Student: The target is a YolD-like family protein from Paenibacillus.

Target sequence: MLPEHKALLKQWAVSQYDISMPTLDEDQLQDINLIITRCLEEKCIVEVIYYESKRFKSVWGRILRCDLHAGNLMLENSDSDRISIPLQFIKDIHLQ

Starting nanobody: QVQLQESGGGLVQPGGSLRLSCAASGFTSNYYVSSWVRQAPGEGREWVSSIFEKIGYTYYADSVKGRFTIARDNVKNTLYLLMDSLKSDDTAVYYCARGLILRVSDGYAYWGQGTQVTVSS

Structure prediction before any mutation:
Amino acid sequence: MLPEHKALLKQWAVSQYDISMPTLDEDQLQDINLIITRCLEEKCIVEVIYYESKRFKSVWGRILRCDLHAGNLMLENSDSDRISIPLQFIKDIHLQ
Amino acid sequence: QVQLQESGGGLVQPGGSLRLSCAASGFTSNYYVSSWVRQAPGEGREWVSSIFEKIGYTYYADSVKGRFTIARDNVKNTLYLLMDSLKSDDTAVYYCARGLILRVSDGYAYWGQGTQVTVSS
Repeated sequence: MLPEHKALLKQWAVSQYDISMPTLDEDQLQDINLIITRCLEEKCIVEVIYYESKRFKSVWGRILRCDLHAGNLMLENSDSDRISIPLQFIKDIHLQ
Repeated sequence: QVQLQESGGGLVQPGGSLRLSCAASGFTSNYYVSSWVRQAPGEGREWVSSIFEKIGYTYYADSVKGRFTIARDNVKNTLYLLMDSLKSDDTAVYYCARGLILRVSDGYAYWGQGTQVTVSS
């Protein structure tokens, strides 16, 4: 086996766990819109599921701001850390 | 059938004022963001201002802060852009647009046909 074939097989094995960002349909987008709008008013705690580094991750926090110009959602977790998530990478938001 | 229609554009002197309107019809919810986007000759589209329709939160591009005011009349389903202290750099076709929060930066689902604003001495 050539060395470049070994590298390719290794890269393929690691990439099996990769996912791509799915396209959200209109209903999913409207559901997320509802939750963001409500929680900007009601200061609710949410779980945001978002795409990062070829995986979905989740973060819990209170929605502080939705920056439409920059395209980011800003959360504050229980340690008062601020977390900025690009809107285009949000898969889902759940009320807690 | 969803429709957006702008009006109120025109020719104005520097330092003047205009009010743009955008009538919306055929929409059944208010969980959208309404926005004004402008395009000057030979340039790409530039976001101007947005309003969260349900809760009334407003955002402005730095280039228009303090001079422009976005407002929405929920009874008339009409979006406004009140433009004061107009400059030649504000010359553009102004579009109203409506979209979901996750799509604001990249693509609004609904667009008007535009109204021309010209600021010239």

Tutor: All the structures and shifts in binding here come from prediction, not measurement.

Student: Numbering sequentially along each chain, what does the nanobody swap Y59→F do?

Tutor: Computed binding stays about level. In CDR2, Y59 only grazes the target's C66, while phenylalanine, lacking the hydroxyl, rests against target L68. Meanwhile the binder's Y57 loses its contact with target L40, so gain and loss may cancel. The starting nanobody remains the parent sequence, the best so far and the basis for the next round.

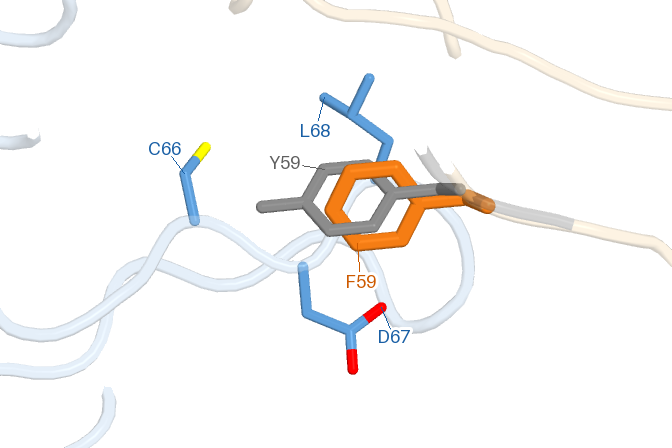
Y59→F near target C66, D67 and L68, with the old side chain gray, the new one orange and target residues blue. These views use one predicted model apiece and draw its polar contacts as dashes; the discussion ignores those that don't recur across predictions.

Student: What about S105→P, in CDR3?

Tutor: Computed binding goes up. Serine has no lasting contact with the target, whereas proline sits against its G71, in a strand, and L87, in a helix. The ring offers nonpolar surface and may also steady the loop. P105 joins the parent sequence.

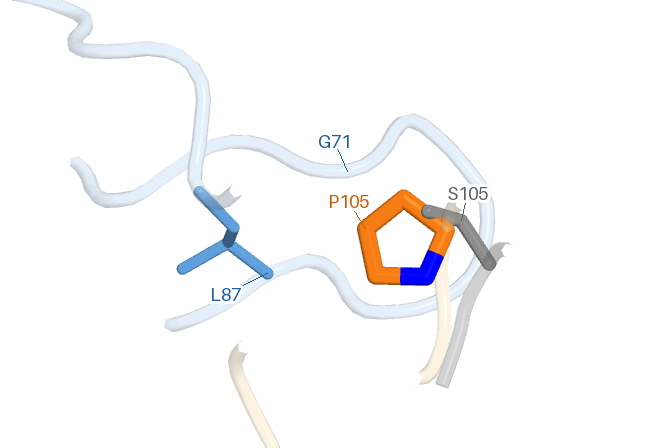
S105→P beside target G71 and L87.

Student: How does I101→T fare in the same loop?

Tutor: It sends computed binding down. Isoleucine nestles among the target's N33, I36, L68 and L87, and its backbone hydrogen-bonds to N33. Threonine is also branched, but smaller and more polar, so it probably suits this largely greasy site less well. The variant cannot be placed reliably, leaving its contacts unknown.

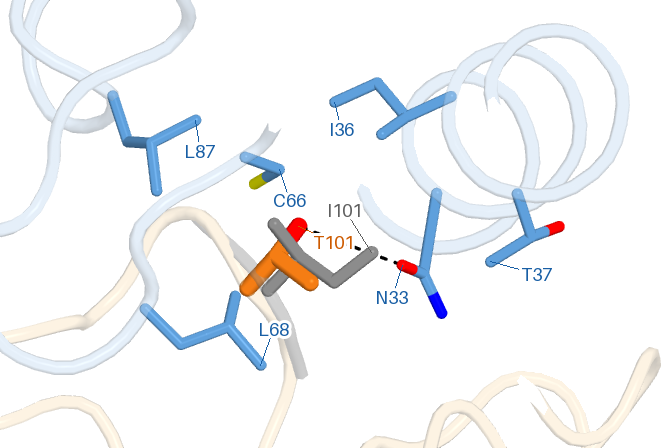
I101→T among target N33, I36, L68 and L87.

Student: And I101→N?

Tutor: Computed binding goes down sharply, again without a trustworthy model of the complex. Asparagine would bring an amide among the target's I36, L68 and L87, whose side chains cannot replace the hydrogen bonds it makes with water. That is the likely cost, and I101 stays.

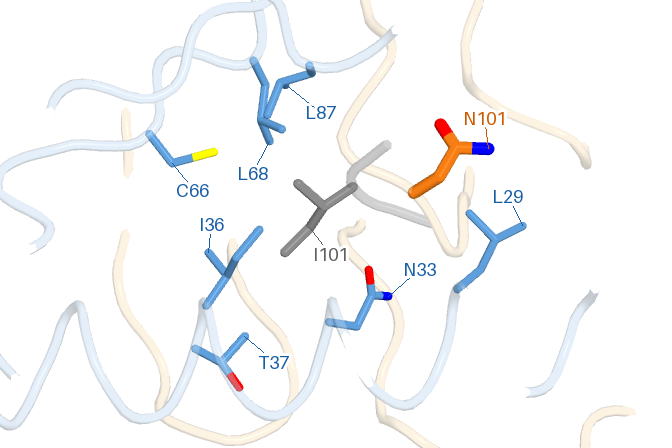
I101→N overlaid on the parent's pose, with target N33, I36, L68 and L87.

Student: What happens with F52→D, in CDR2?

Tutor: Down goes computed binding, by a wide margin. Phenylalanine lies against the target's L40, C66 and L68. No dependable arrangement emerges for the aspartate variant, but burying a charge on that hydrophobic patch is presumably expensive.

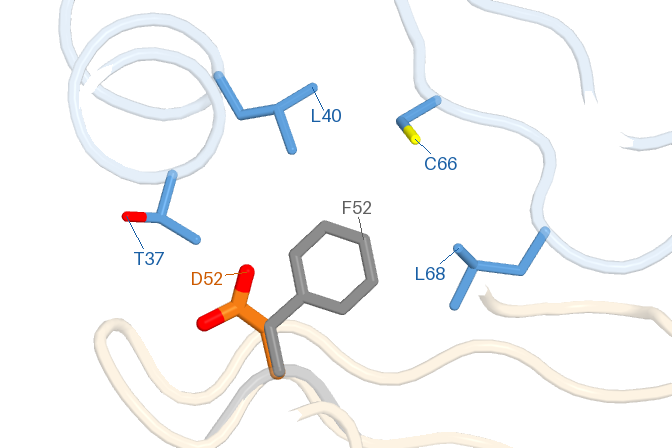
F52→D superimposed on the parent's pose, near target L40, C66 and L68.

Student: Suppose we pair Y31→T + P105→N.

Tutor: Computed binding hardly moves. In CDR1, threonine keeps tyrosine's backbone hydrogen bond to target N33 and its contact with L34, though not with Q30. At binder position 105, asparagine gives up proline's packing on target G71 and L87 and merely skims L68, H69 and G71. The contacts don't explain why these losses are tolerated. Neither swap is kept.

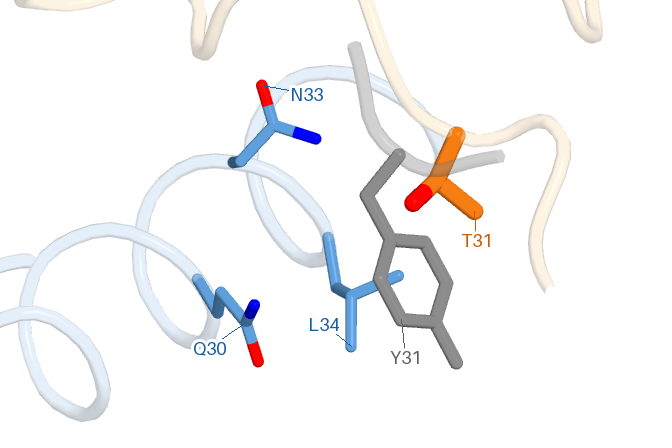
Y31→T beside target Q30, N33 and L34.

Student: How about S29→N + Y31→S?

Tutor: There is no real change in computed binding. Binder residue 29 only brushes target Q30 in either form. Serine at 31 loses the ring's contacts with target Q30 and L34 but retains the backbone bond to N33, which suggests the ring adds little overall. The parent sequence stands.

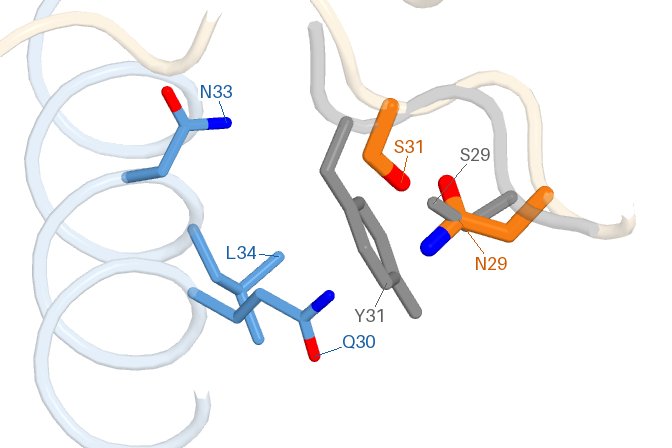
S29→N + Y31→S near target Q30, N33 and L34.

Student: Back in CDR3, what does L102→D do?

Tutor: Computed binding goes far down. Leucine fits into a hydrophobic cluster formed by the target's L29, I32, L87 and I90. Aspartate has a similar branched outline but carries a charge, which those residues probably cannot accommodate. Where this variant would sit is uncertain.

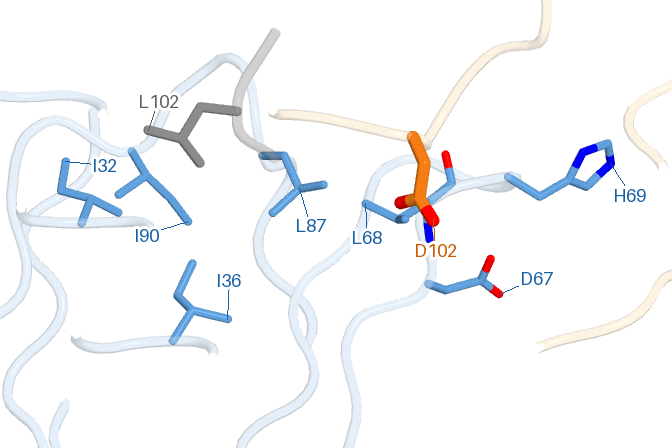
L102→D laid onto the parent's pose, among target I32, I36, L87 and I90.

Student: What comes of F52→L + D106→T?

Tutor: Computed binding goes up a great deal. Leucine touches target L40 and L68 more lightly than phenylalanine does, and CDR3 residue 106 just grazes target Q88 before and after. Elsewhere, the binder's Y59 gains a hydrogen bond to the backbone of target C66 and packs against L68, while binder Y57 leaves target L40. A smaller residue at 52 may let CDR2 settle differently, but the swaps arrive together, so neither can take the credit. Both enter the parent sequence.

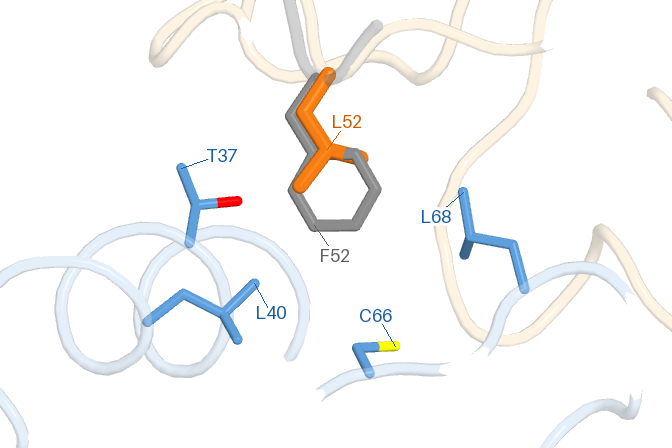
F52→L with target T37, L40, C66 and L68.

Student: And Y31→N on that parent sequence?

Tutor: This takes computed binding up steeply. Asparagine preserves the backbone bond to target N33 and the contact with L34. It adds hydrogen bonds to the target's Q30, both side chain and backbone, and to N33, against which it also packs. The binder's Y32 now bonds to Q30 too, although its K54 loses touch with target T37.

An amide can both donate and accept hydrogen bonds, and it seems to match this polar face of the helix in a way that bulky tyrosine and the shorter serine and threonine do not. N31 is carried forward.

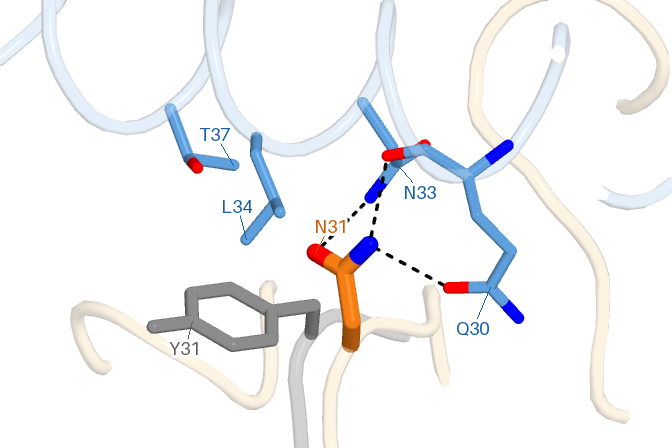
Y31→N alongside target Q30, N33, L34 and T37.

Student: What does I101→M give?

Tutor: Computed binding goes down. Methionine retains the backbone bond to target N33 and the packing on N33, I36 and L68, but it trades L87 for T37. Being hydrophobic is apparently not enough here, and isoleucine's compact, branched shape may fit better than a flexible chain.

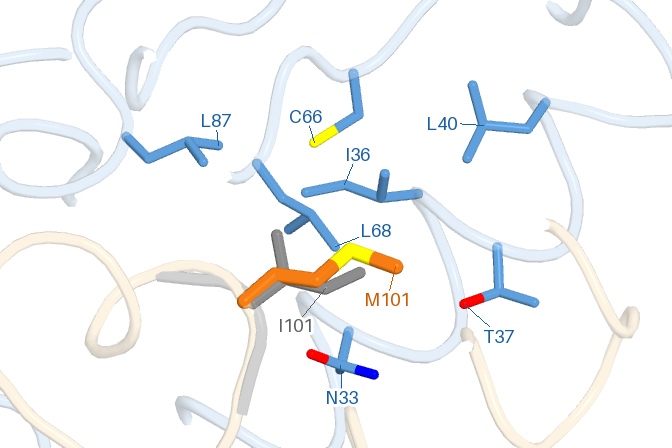
I101→M among target N33, I36, T37, L68 and L87.

Student: How does Y57→L turn out, in CDR2?

Tutor: Computed binding holds about steady. Tyrosine leans on the target's E41, while leucine makes only glancing contact with L40. The aromatic ring looks dispensable, but the swap brings no advantage, so the parent sequence keeps Y57.

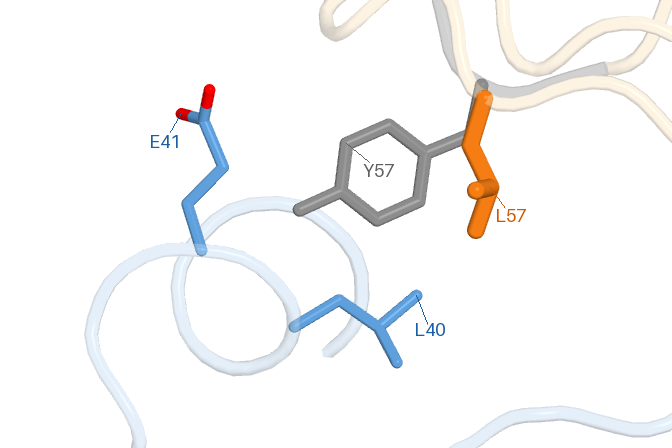
Y57→L next to target L40 and E41.

Student: And the combination Y57→N + L102→I?

Tutor: That drives computed binding a long way down. Asparagine loses tyrosine's contact with target E41 and finds no stable partner. Isoleucine meets the same target residues as leucine: L29, I32, L87 and I90. Farther off, binder N31 loses its bond to the backbone of target Q30 and its packing on N33, and binder Y32 loses its bond to Q30, though K54 regains target T37. Either swap might shift the nanobody enough to disturb CDR1; this round cannot separate them.

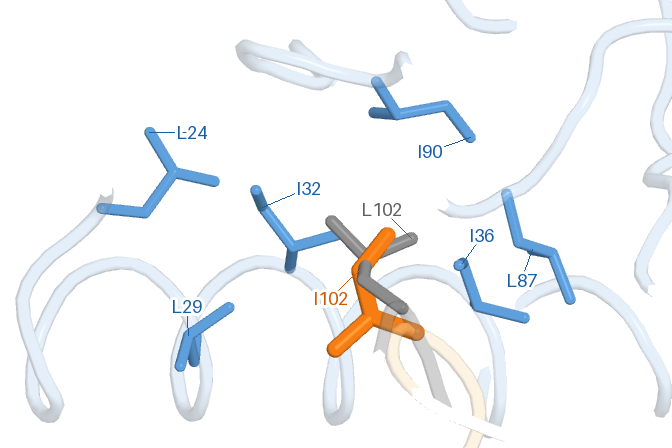
L102→I surrounded by target L29, I32, L87 and I90.

Student: What is the effect of L52→T?

Tutor: Computed binding goes down heavily. Leucine only skims the target's T37, L40 and L68, and threonine settles against T37. Binder Y57 gains contact with target L40, but N31 stops packing on target N33, Y32 loses its bond to target Q30, and V33 comes off target L68. Despite its light contacts, leucine may help seat the surrounding loops in a way a small polar residue cannot.

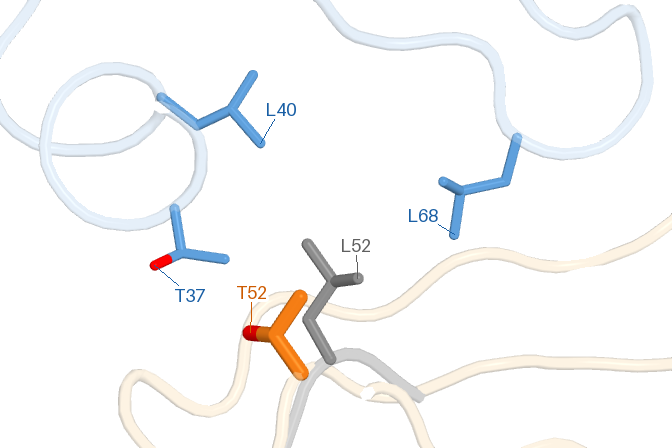
L52→T near target T37, L40 and L68.

Student: What about R103→K, in CDR3?

Tutor: Computed binding is essentially unchanged. Both residues lie against the target's L29, probably through the nonpolar stretch of their long side chains, so arginine's particular head group seems unnecessary. The parent sequence retains R103.

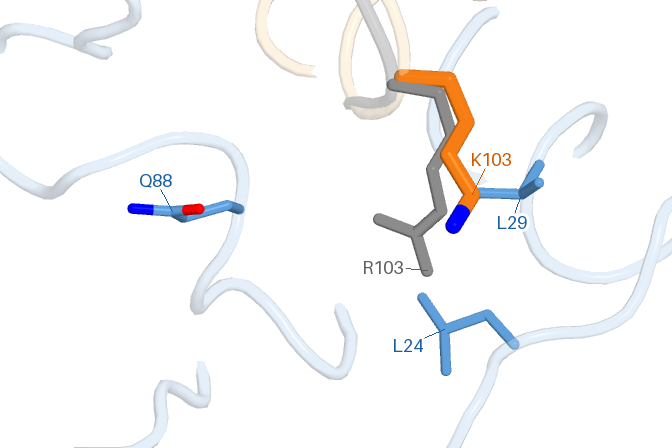
R103→K with target L24, L29 and Q88.

Student: How does N31→Y + K54→Y fare?

Tutor: It brings computed binding down substantially. Tyrosine at 31 keeps the backbone bond to target N33 and the contact with L34, but forfeits asparagine's other hydrogen bonds to Q30 and N33. In CDR2, Y54 rests on target T37, where lysine only brushes L34 and T37. Since Y31→N alone gives a large predicted gain, reversing it is the likely cause, and the effect of Y54 itself is unknown.

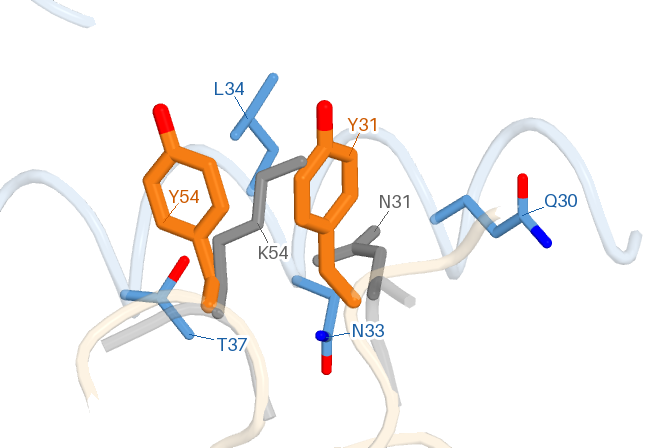
N31→Y + K54→Y beside target Q30, N33, L34 and T37.

Student: And Y57→D?

Tutor: Computed binding goes down. Tyrosine's contact with target E41 disappears, and aspartate finds no steady replacement. Leucine also gives up that contact without a clear penalty, so the trouble may be a negative charge near the glutamate, or the loss of nonpolar surface beside target L40.

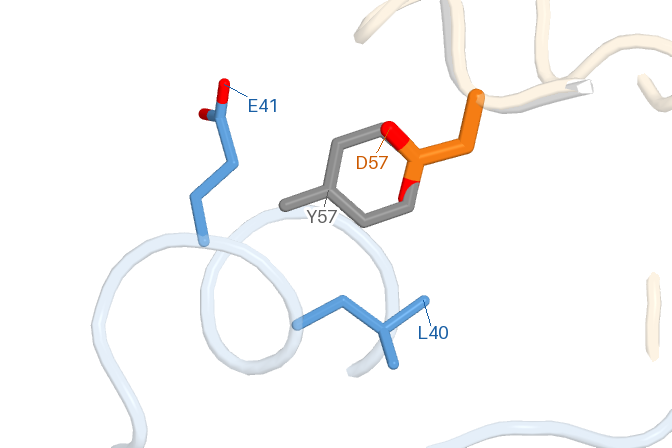
Y57→D next to target L40 and E41.

Student: Which design comes out best overall?

Tutor: The one carrying Y31→N + F52→L + S105→P + D106→T. Its computed binding is far above the starting nanobody's, and its interface is predicted with confidence.

Its sequence: QVQLQESGGGLVQPGGSLRLSCAASGFTSNNYVSSWVRQAPGEGREWVSSILEKIGYTYYADSVKGRFTIARDNVKNTLYLLMDSLKSDDTAVYYCARGLILRVPTGYAYWGQGTQVTVSS

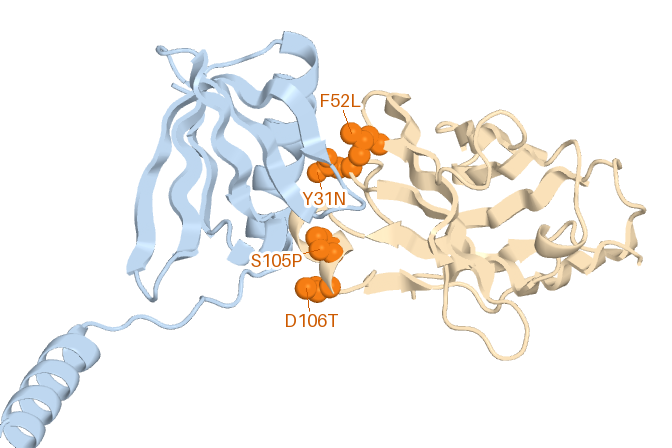
The whole final complex, with the target pale blue, the binder pale orange and side chains that differ from the start as orange spheres.

Student: So what does this target want from a binder?

Tutor: The predictions favor a closely fitted hydrophobic CDR3. The binder's I101 lies against target I36, L68 and L87, its L102 against target L29, I32, L87 and I90, and its L100 and R103 against target L29. Proline at 105 is preferred to serine, reaching target G71 and L87.

In CDR1, they favor asparagine at 31, hydrogen-bonding to the target's Q30 and N33, with binder Y32 also bonding to Q30. In CDR2, they favor leucine at 52, whose gain is seen only together with T106, and in that setting binder Y59 bonds to the backbone of target C66. The binder's V33, W47 and I55 add packing, though no round tests them.

There is room for leucine at binder position 57 or lysine at 103. The predictions argue against aspartate at 52, 57 or 102, threonine at 52 or 101, asparagine or methionine at 101, and the pair Y57→N + L102→I. They favor nonpolar side chains of matching shape on the target's hydrophobic patches, and a compact hydrogen-bonding one facing its Q30 and N33.